# Tuning a minibinder against a Corynebacterium ABC transporter

The target is an ABC transporter from Corynebacterium, possibly just one domain of it.

Target sequence: MNGRIVTSDLSVGWSSDSTVLRDISLDMGVGVHCVVGPNGSGKTTLMRTLAGIIPALGGDLQVTGTVGYMSHRPGIYSQLSVEENLRQWAGILSPSDPSSFDVLIEEFRLDDIRGRSASELSQGQRQRLGLARAFLGDPDVIFIDEPTAGMDPSMKHVAHNVIESAGEHSCVVMSSHDVLEVSGIATDIVHISASAQVTQDSAANVAASQRRAIRLAVDASQSSTAMDLLAGANPSLGSSGWITVELSPEFSLSKIVAQLESNDVSIKAIDDLEVLRGYYKE

The site combines a loop carrying Gly52 to Pro55, a strand bearing Tyr69, a loop running from Ser71 to Gln79, and helical residues including Trp89, Leu93 and Arg133. The binder is a helical protein of 69 residues.

Starting design: MNIIPKILKLLRKYLDDYGDELNYFEEKFKNSDEKTIKKVQKQLFLFIDVIDVEEEILVELLKIFKANN

Predicted starting complex, target first:
Amino acid sequence: MNGRIVTSDLSVGWSSDSTVLRDISLDMGVGVHCVVGPNGSGKTTLMRTLAGIIPALGGDLQVTGTVGYMSHRPGIYSQLSVEENLRQWAGILSPSDPSSFDVLIEEFRLDDIRGRSASELSQGQRQRLGLARAFLGDPDVIFIDEPTAGMDPSMKHVAHNVIESAGEHSCVVMSSHDVLEVSGIATDIVHISASAQVTQDSAANVAASQRRAIRLAVDASQSSTAMDLLAGANPSLGSSGWITVELSPEFSLSKIVAQLESNDVSIKAIDDLEVLRGYYKE
Amino acid sequence: MNIIPKILKLLRKYLDDYGDELNYFEEKFKNSDEKTIKKVQKQLFLFIDVIDVEEEILVELLKIFKANN
């Protein structure tokens, strides 16, 4: 059975008097669906509602398949070994197939520590153990709430590889506050805007809409001429004579420099800006 | 077989602020078949994880599971 989540005009929140997000219509099948938005935007509330952990406040929600979930701080029985934690969780989460966790030990690189008490694990090892739990019972839908928050880059890479691989066969829903972090593994992006609007778009479309911008310093006497020459690149003139332009194949850095110099506009300085990312702000 | 009522009783004993959520789980398993009860049991375990209860509560939950396995 292929995991799938479908919503129509879904509302989520703390109570009927405290709706956080409304009018949510999503269709998420096999793949990696990344919920992105600022901290406090409702990412966790949405994820918990879709997982059936808290009730929807309104609308329609259909979830096809079995569900796995990794929270921010997964519950680990500190006095049990790594293997004993997985066995205990498998008994609760996958009672018909409690022996399936050996594959997860290999996949999450837990072999060398499987007999070690969970109280002896590093934070990164505890995160790997908690992430492995989300896959117990081979769920059709897997929710992963900010799986890499606080991880170093090497552990982020491991986690992202496992998540991407799971997305080949399961409906994976993960949260992140950083579009750049997830853009390489996502099938699509579920964006929660600052105004609490929820939209779904393919990762390819989101990547295509992210544009590099630069700003150029020119002599103030040449600003009008430079603006005219760059008109196709959506130029804007700022204070102190800096001109901001969008890069594109027609207006690459080298082409912009050549255009201005061939018309005797002297470029004093160039700064690289990432002003058009659009889906998440620090 | 159906340990949800024992789990809910334990949680109500130790948790002050989750009455509405616990009532939600109680309603989900009422008049339900065994397949639905197993699904609700899994969802309740995931809820417990999400609210980050004290490990002492997790140990008591483990005892309930072992006693009724």
């Amino acid at each position: 059975m292929n995991g799938r989540i479908v919503t129509s005009d879904l509302s989520v929140g703390w109570s009927s008097d405290s709706t956080v997000l409304r009018d949510i219509s999503l269709d998420m099948g096999v793949g990696v669906h990344c919920v992105v938005g600022p901290n406090g935007s409702g990412k966790t509330t949405l994820m918990r509602t879709l997982a059936g952990i808290i009730p929807a406040l309104g609308g329609d929600l259909q979830v096809t398949g079995t569900v796995g979930y990794m929270s921010h701080r997964p519950g680990i029985y500190s006095q049990l070994s790594v293997e004993e934690n997985l066995r205990q969780w498998a008994g609760i989460l996958s009672p018909s197939d409690p022996s399936s966790f050996d594959v997860l030990i290999e996949e999450f690189r837990l072999d060398d520590i499987r007999g070690r008490s969970a109280s002896e694990l590093s934070q990164g090892q505890r995160q790997r153990l908690g992430l492995a739990r989300a896959f117990l019972g081979d769920p059709d839908v897997i929710f992963i709430d900010e799986p890499t928050a606080g991880m170093d880059p090497s552990m982020k890479h491991v986690a992202h590889n496992v998540i991407e691989s799971a997305g080949e066969h399961s409906c994976v829903v993960m949260s992140s506050h950083d579009v750049l972090e997830v853009s390489g593994i996502a099938t699509d992006i579920v964006h929660i805007s600052a105004s609490a609007q929820v939209t779904q778009d393919s990762a390819a479309n989101v990547a295509a809409s992210q544009r590099r911008a630069i700003r150029l310093a020119v002599d103030a006497s040449q600003s009008s001429t430079a603006m005219d020459l760059l008109a196709g690149a959506n130029p804007s003139l700022g204070s102190s004579g800096w001109i901001t332009v969008e890069l594109s194949p027609e207006f690459s850095l080298s082409k912009i420099v050549a255009q201005l110099e061939s018309n005797d506009v002297s470029i004093k300085a160039i700064d690289d800006l990432e002003v058009l990312r659009g889906y998440y702000k620090e | 077989m159906n340990i949800i009522p024992k789990i809910l009783k334990l949680l109500r004993k130790y948790l002050d602020d989750y009455g509405d959520e616990l009532n939600y789980f109680e309603e989900k398993f009422k008049n339900s078949d065994e397949k639905t009860i197993k699904k609700v049991q899994k969802q309740l375990f995931l809820f417990i994880d999400v609210i980050d209860v004290e490990e002492e509560i997790l140990v008591e939950l483990l005892k309930i599971f072992k006693a009724n396995n």

Each mutant is built on the best design so far, the incumbent, and compared with it. All structures and effects here are computational predictions and may not reflect real binding.

## L62I

Problem: What is the predicted consequence of L62I for target engagement?

Solution: Probably weaker engagement. Leu62, in the binder's fourth helix, rests against the target's Tyr77 and Gln88, while the mutant has no reliable docked position. Isoleucine branches closer to the backbone, which may suit this helix or its contacts less well. Leucine stays.

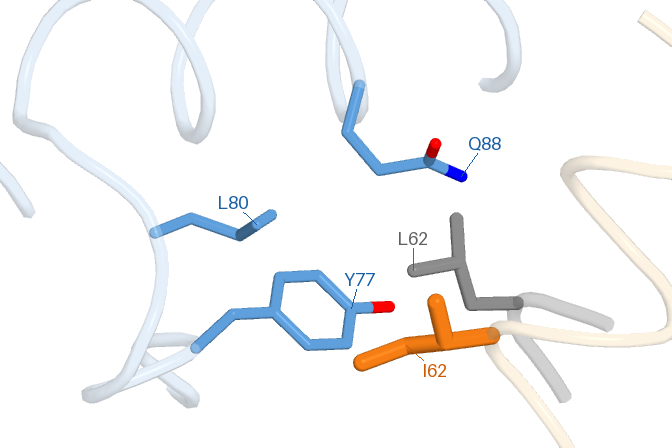
L62I overlaid on the earlier pose near target Tyr77 and Gln88, with the old side chain gray, the new one orange and target residues blue. Only one of the repeated predictions is pictured each time, with dashes for its possible hydrogen bonds; a bond that most other predictions lack is treated as absent in the text.

## Q43D, D49R and L58E

Problem: Is the Q43D/D49R/L58E mutant a weaker or stronger partner for the target?

Solution: Weaker, it appears, and it is dropped. In the incumbent, Gln43 touches target Gly52, Leu58 touches Tyr77, and Asp49 forms a salt bridge with Arg133. The mutant cannot be placed with confidence. Putting arginine opposite arginine could cause repulsion, but the two new acids may contribute too.

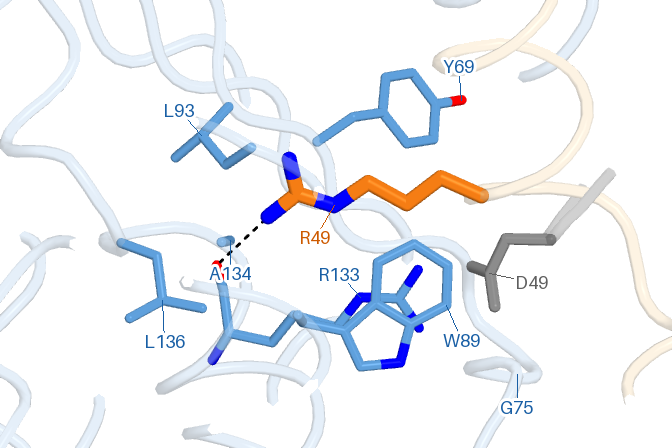
D49R with target Gly75, Trp89 and Arg133.

## Y18H

Problem: Is Y18H predicted to be a stronger or weaker binder than the incumbent?

Solution: Stronger, and it becomes the incumbent. Neither tyrosine nor histidine at this binder loop position touches the target consistently, and the binder's Lys28 loses a hydrogen bond to the backbone of target Gly52. The contacts do not explain the gain.

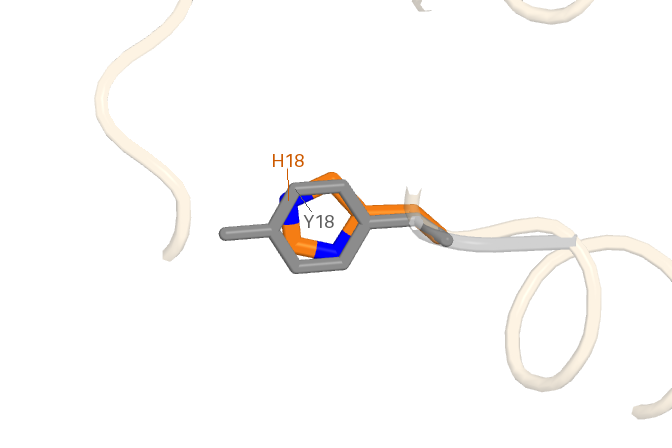
Y18H, with no target residue close enough to draw.

## L58F

Problem: Can L58F be regarded as beneficial for engagement?

Solution: Yes, the prediction is beneficial, and the mutation is kept. Leu58, in the fourth helix, touches target Tyr77. Phenylalanine keeps that contact and reaches Trp89, which the binder's Asp49 now touches as well. A larger, flat side chain plausibly fills this aromatic patch better.

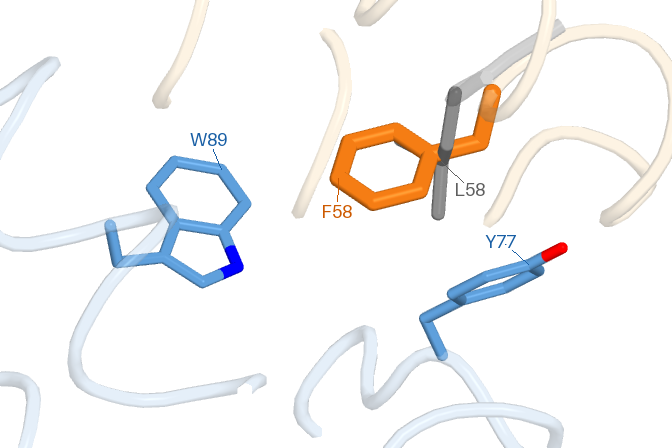
L58F with target Tyr77 and Trp89.

## E21Q, Y24W and E55L

Problem: How are E21Q, Y24W and E55L together expected to affect engagement?

Solution: Probably much weaker engagement, so the incumbent stands. In the second helix, Gln21 meets target Ile54, which glutamate only grazed. Trp24 adds contact with Ile53 but loses the tyrosine's hydrogen bond to the Gly52 backbone. In the fourth helix, Leu55 gives up the glutamate's hydrogen bonds to target Ser78 and Gln79. Greasy contacts seem a poor trade for these bonds, though the three effects are entangled.

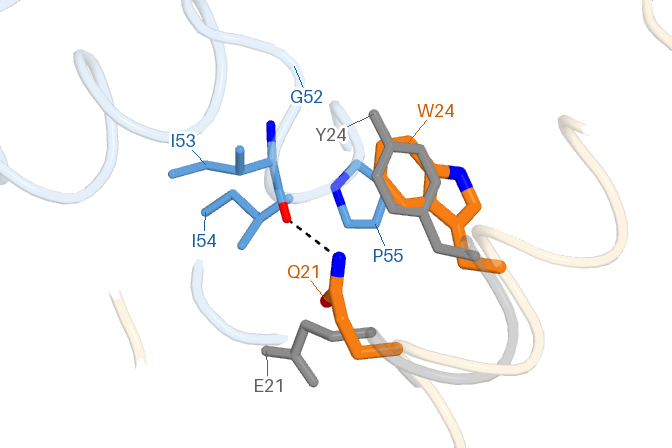
Y24W and E21Q with target Gly52, Ile53, Ile54 and Pro55.

## Y24K, L46P and F47Q

Problem: Does Y24K/L46P/F47Q make a weaker or stronger partner?

Solution: Much weaker, it appears, and it is discarded. Tyr24 lies along the target's Gly52 loop, while Leu46 and Phe47, in the third helix, both cover target Ile53. The mutant has no convincing pose. It sheds hydrophobic surface and puts a proline inside a helix, and either could be responsible.

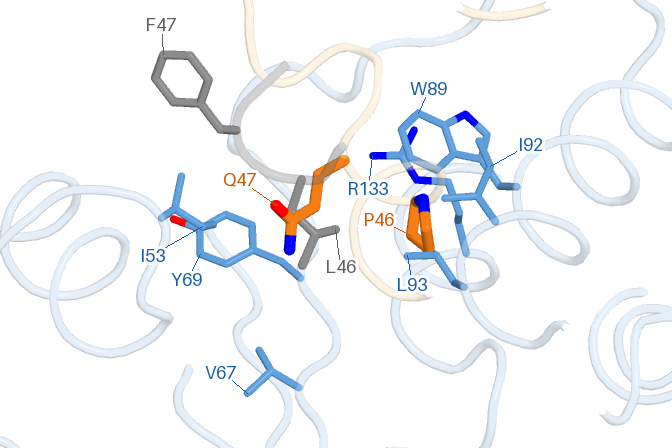
L46P and F47Q overlaid on the earlier pose near target Ile53, Tyr69 and Leu93.

## D49Y

Problem: Is D49Y expected to bind more strongly or more weakly than the incumbent?

Solution: Far more weakly. Asp49, in the third helix, pairs with target Arg133 and hydrogen-bonds to the Gly75 backbone. With tyrosine, the docking becomes uncertain. A bulky neutral ring cannot form the salt bridge and may crowd the spot, so aspartate stays.

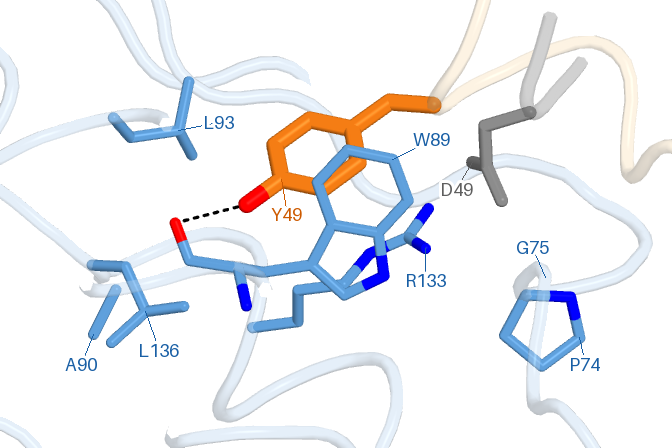
D49Y with target Gly75, Trp89 and Arg133.

## F47W

Problem: Can F47W be expected to benefit engagement?

Solution: No, it is predicted to be detrimental. Both rings sit against target Ile53, so the larger one finds no new partner. The contacts leave the decline unexplained, and phenylalanine is retained.

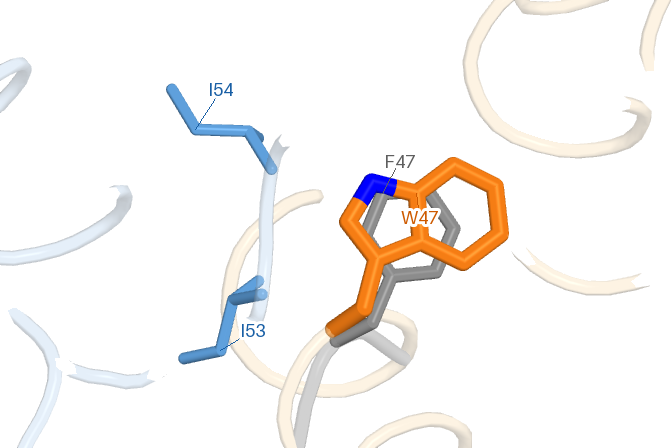
F47W with target Ile53 and Ile54.

## F45P, D49M and F58M

Problem: What do F45P, D49M and F58M together mean for predicted engagement?

Solution: Probably much weaker engagement, and none is kept. The incumbent's Phe45 and Phe58 both contact target Trp89, and Asp49 pairs with Arg133. No dependable pose emerges for the mutant. Losing both rings, losing the charge and breaking the third helix with proline are all plausible causes.

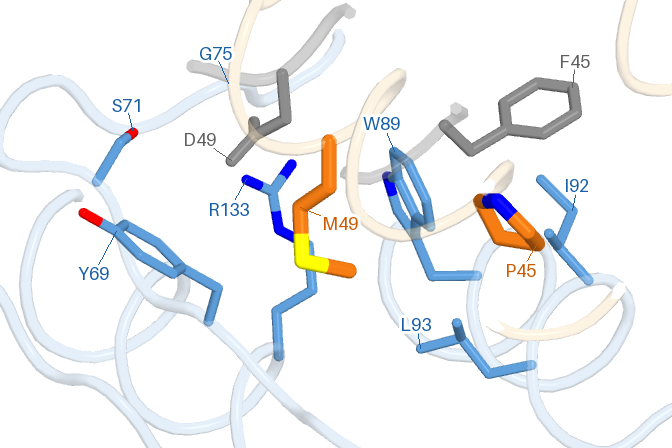
D49M and F45P with target Trp89, Ile92 and Arg133.

## D49E

Problem: Is the D49E mutant a weaker or stronger partner?

Solution: Much weaker, it appears, so Asp49 remains. Glutamate keeps the salt bridge to target Arg133 and touches Pro74, but loses the Gly75 hydrogen bond and the Trp89 contact. Charge alone seems insufficient: one extra methylene probably stops the carboxylate from serving both polar partners.

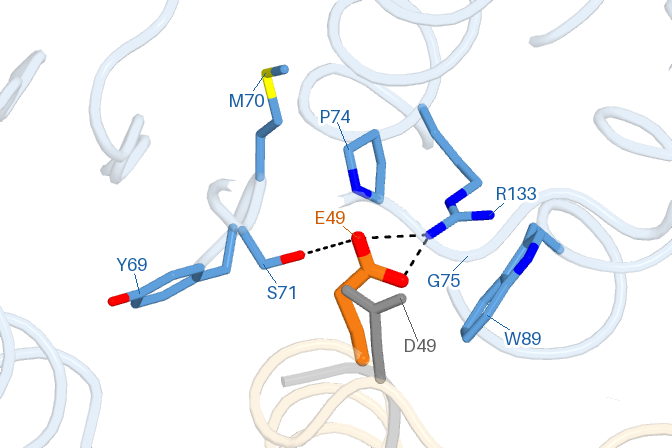
D49E with target Pro74, Gly75 and Arg133.

## L46F

Problem: Is L46F modelled as a stronger or weaker binder than the incumbent?

Solution: Stronger, and it takes over. Leu46 sits among target Ile53, Tyr69 and Leu93. Phenylalanine keeps these neighbors and extends to Val67 and Gly68 on the strand, suggesting that this hydrophobic patch has room that leucine leaves unfilled.

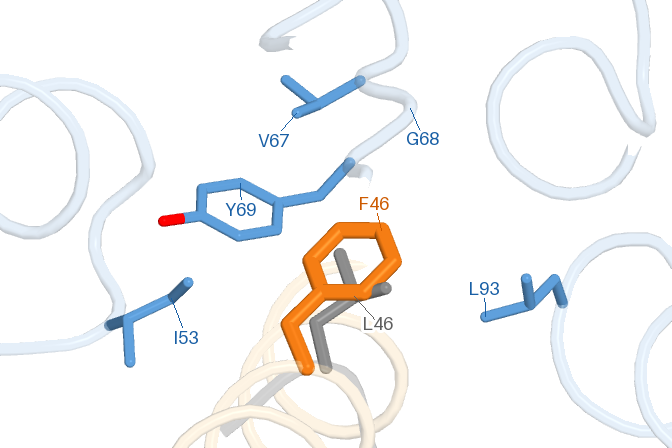
L46F with target Ile53, Val67, Gly68, Tyr69 and Leu93.

## D20E, E21Q and F25Y

Problem: Can D20E, E21Q and F25Y together be regarded as beneficial?

Solution: Yes, they are predicted to help, and all three second-helix mutations carry forward. Asp20 makes no lasting contact, whereas the longer Glu20 hydrogen-bonds to target Ser16. Position 21 goes from brushing Ile54 to bonding with the Trp14 backbone. Tyr25 replaces the phenylalanine's nonpolar contact with Ile53 by a hydrogen bond to its backbone.

Elsewhere, binder Lys28 regains its bond to Gly52, while Phe46 slips off Val67. The new hydrogen bonds probably anchor the helix, but no single mutation can claim the credit.

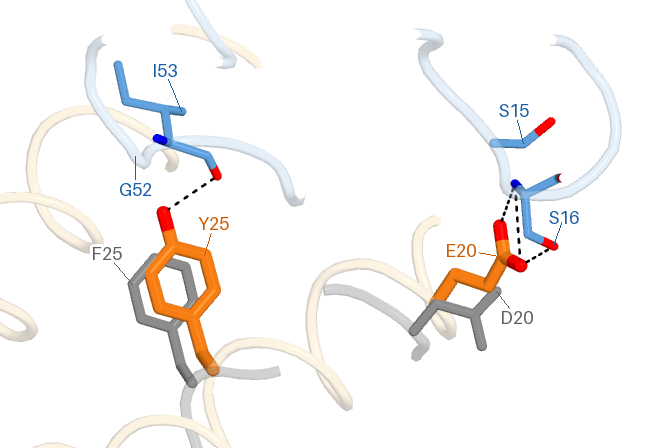
F25Y and D20E with target Ser15, Ser16, Gly52 and Ile53.

## E55L

Problem: What should E55L alone do to engagement?

Solution: Probably weaken it greatly, so Glu55 stays. The glutamate hydrogen-bonds to both the side chain and backbone of target Ser78. Leucine can do neither and only skims Tyr77, while binder Phe58 shifts from Gly75 and Ile76 to Tyr77. This loop seems to need a polar partner, which may also explain part of the earlier loss with E21Q/Y24W/E55L.

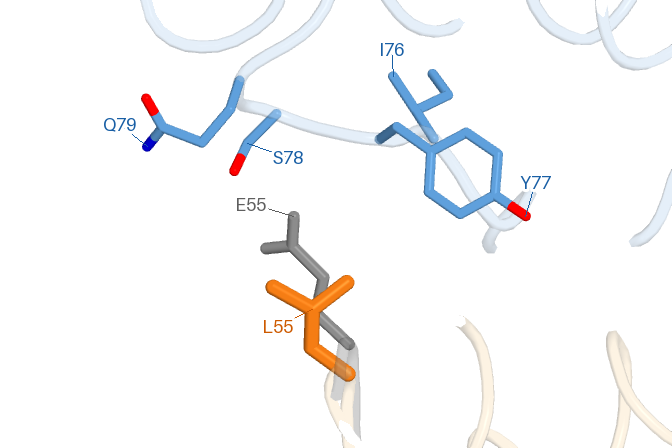
E55L with target Tyr77, Ser78 and Gln79.

## F46Y

Problem: Is the F46Y mutant a weaker or stronger partner?

Solution: Apparently neither, and the incumbent stands. Tyrosine touches the same target residues as phenylalanine (Ile53, Gly68, Tyr69 and Leu93), and its hydroxyl finds no bond to the target. The binder's Asn69 loses a hydrogen bond to target Gly91 without evident cost.

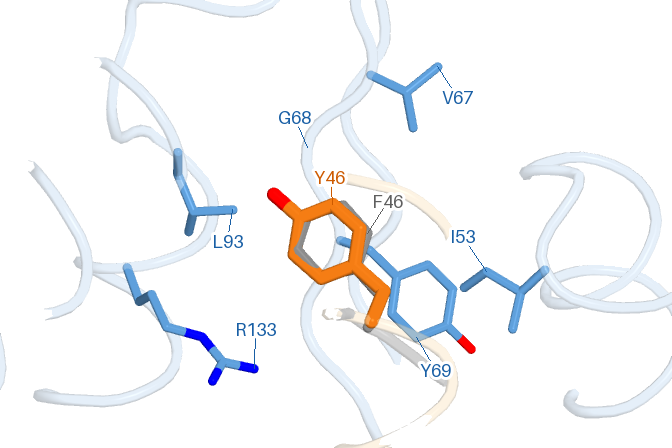
F46Y with target Ile53, Gly68, Tyr69 and Leu93.

## What this target wants

The best design carries Y18H, D20E, E21Q, F25Y, L46F and L58F. It is predicted to be far better than the start, with a confidently modelled interface.

Final design: MNIIPKILKLLRKYLDDHGEQLNYYEEKFKNSDEKTIKKVQKQLFFFIDVIDVEEEIFVELLKIFKANN

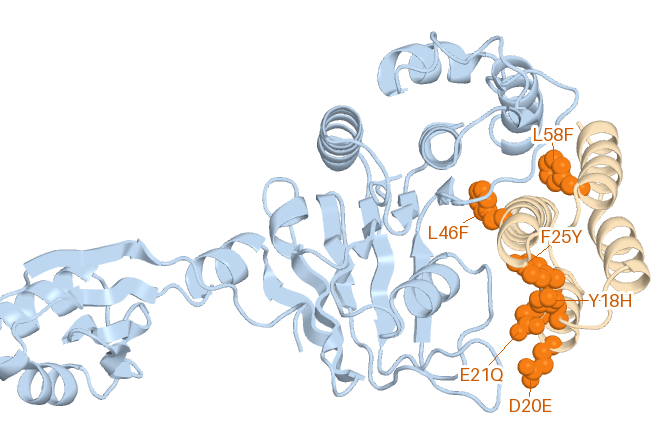
The final complex, with the target pale blue, the binder pale orange and the changed side chains as orange spheres.

The predictions favor two acidic anchors on the binder: aspartate at 49, facing target Arg133 and Gly75, and glutamate at 55, facing Ser78. They favor phenylalanine at 58 against the target's Gly75 to Tyr77 stretch, and phenylalanine or tyrosine at 46 between Ile53, Tyr69 and Leu93. Along the second helix, they favor Glu20, Gln21 and Tyr25 as a group, alongside Tyr24, all hydrogen-bonding to target loops. Histidine is preferred at 18, for unclear reasons.

They disfavor lengthening or neutralizing Asp49, making position 55 hydrophobic, enlarging Phe47 to tryptophan and swapping Leu62 for isoleucine. Proline in the third helix also looks best avoided, though it is only tried alongside other mutations.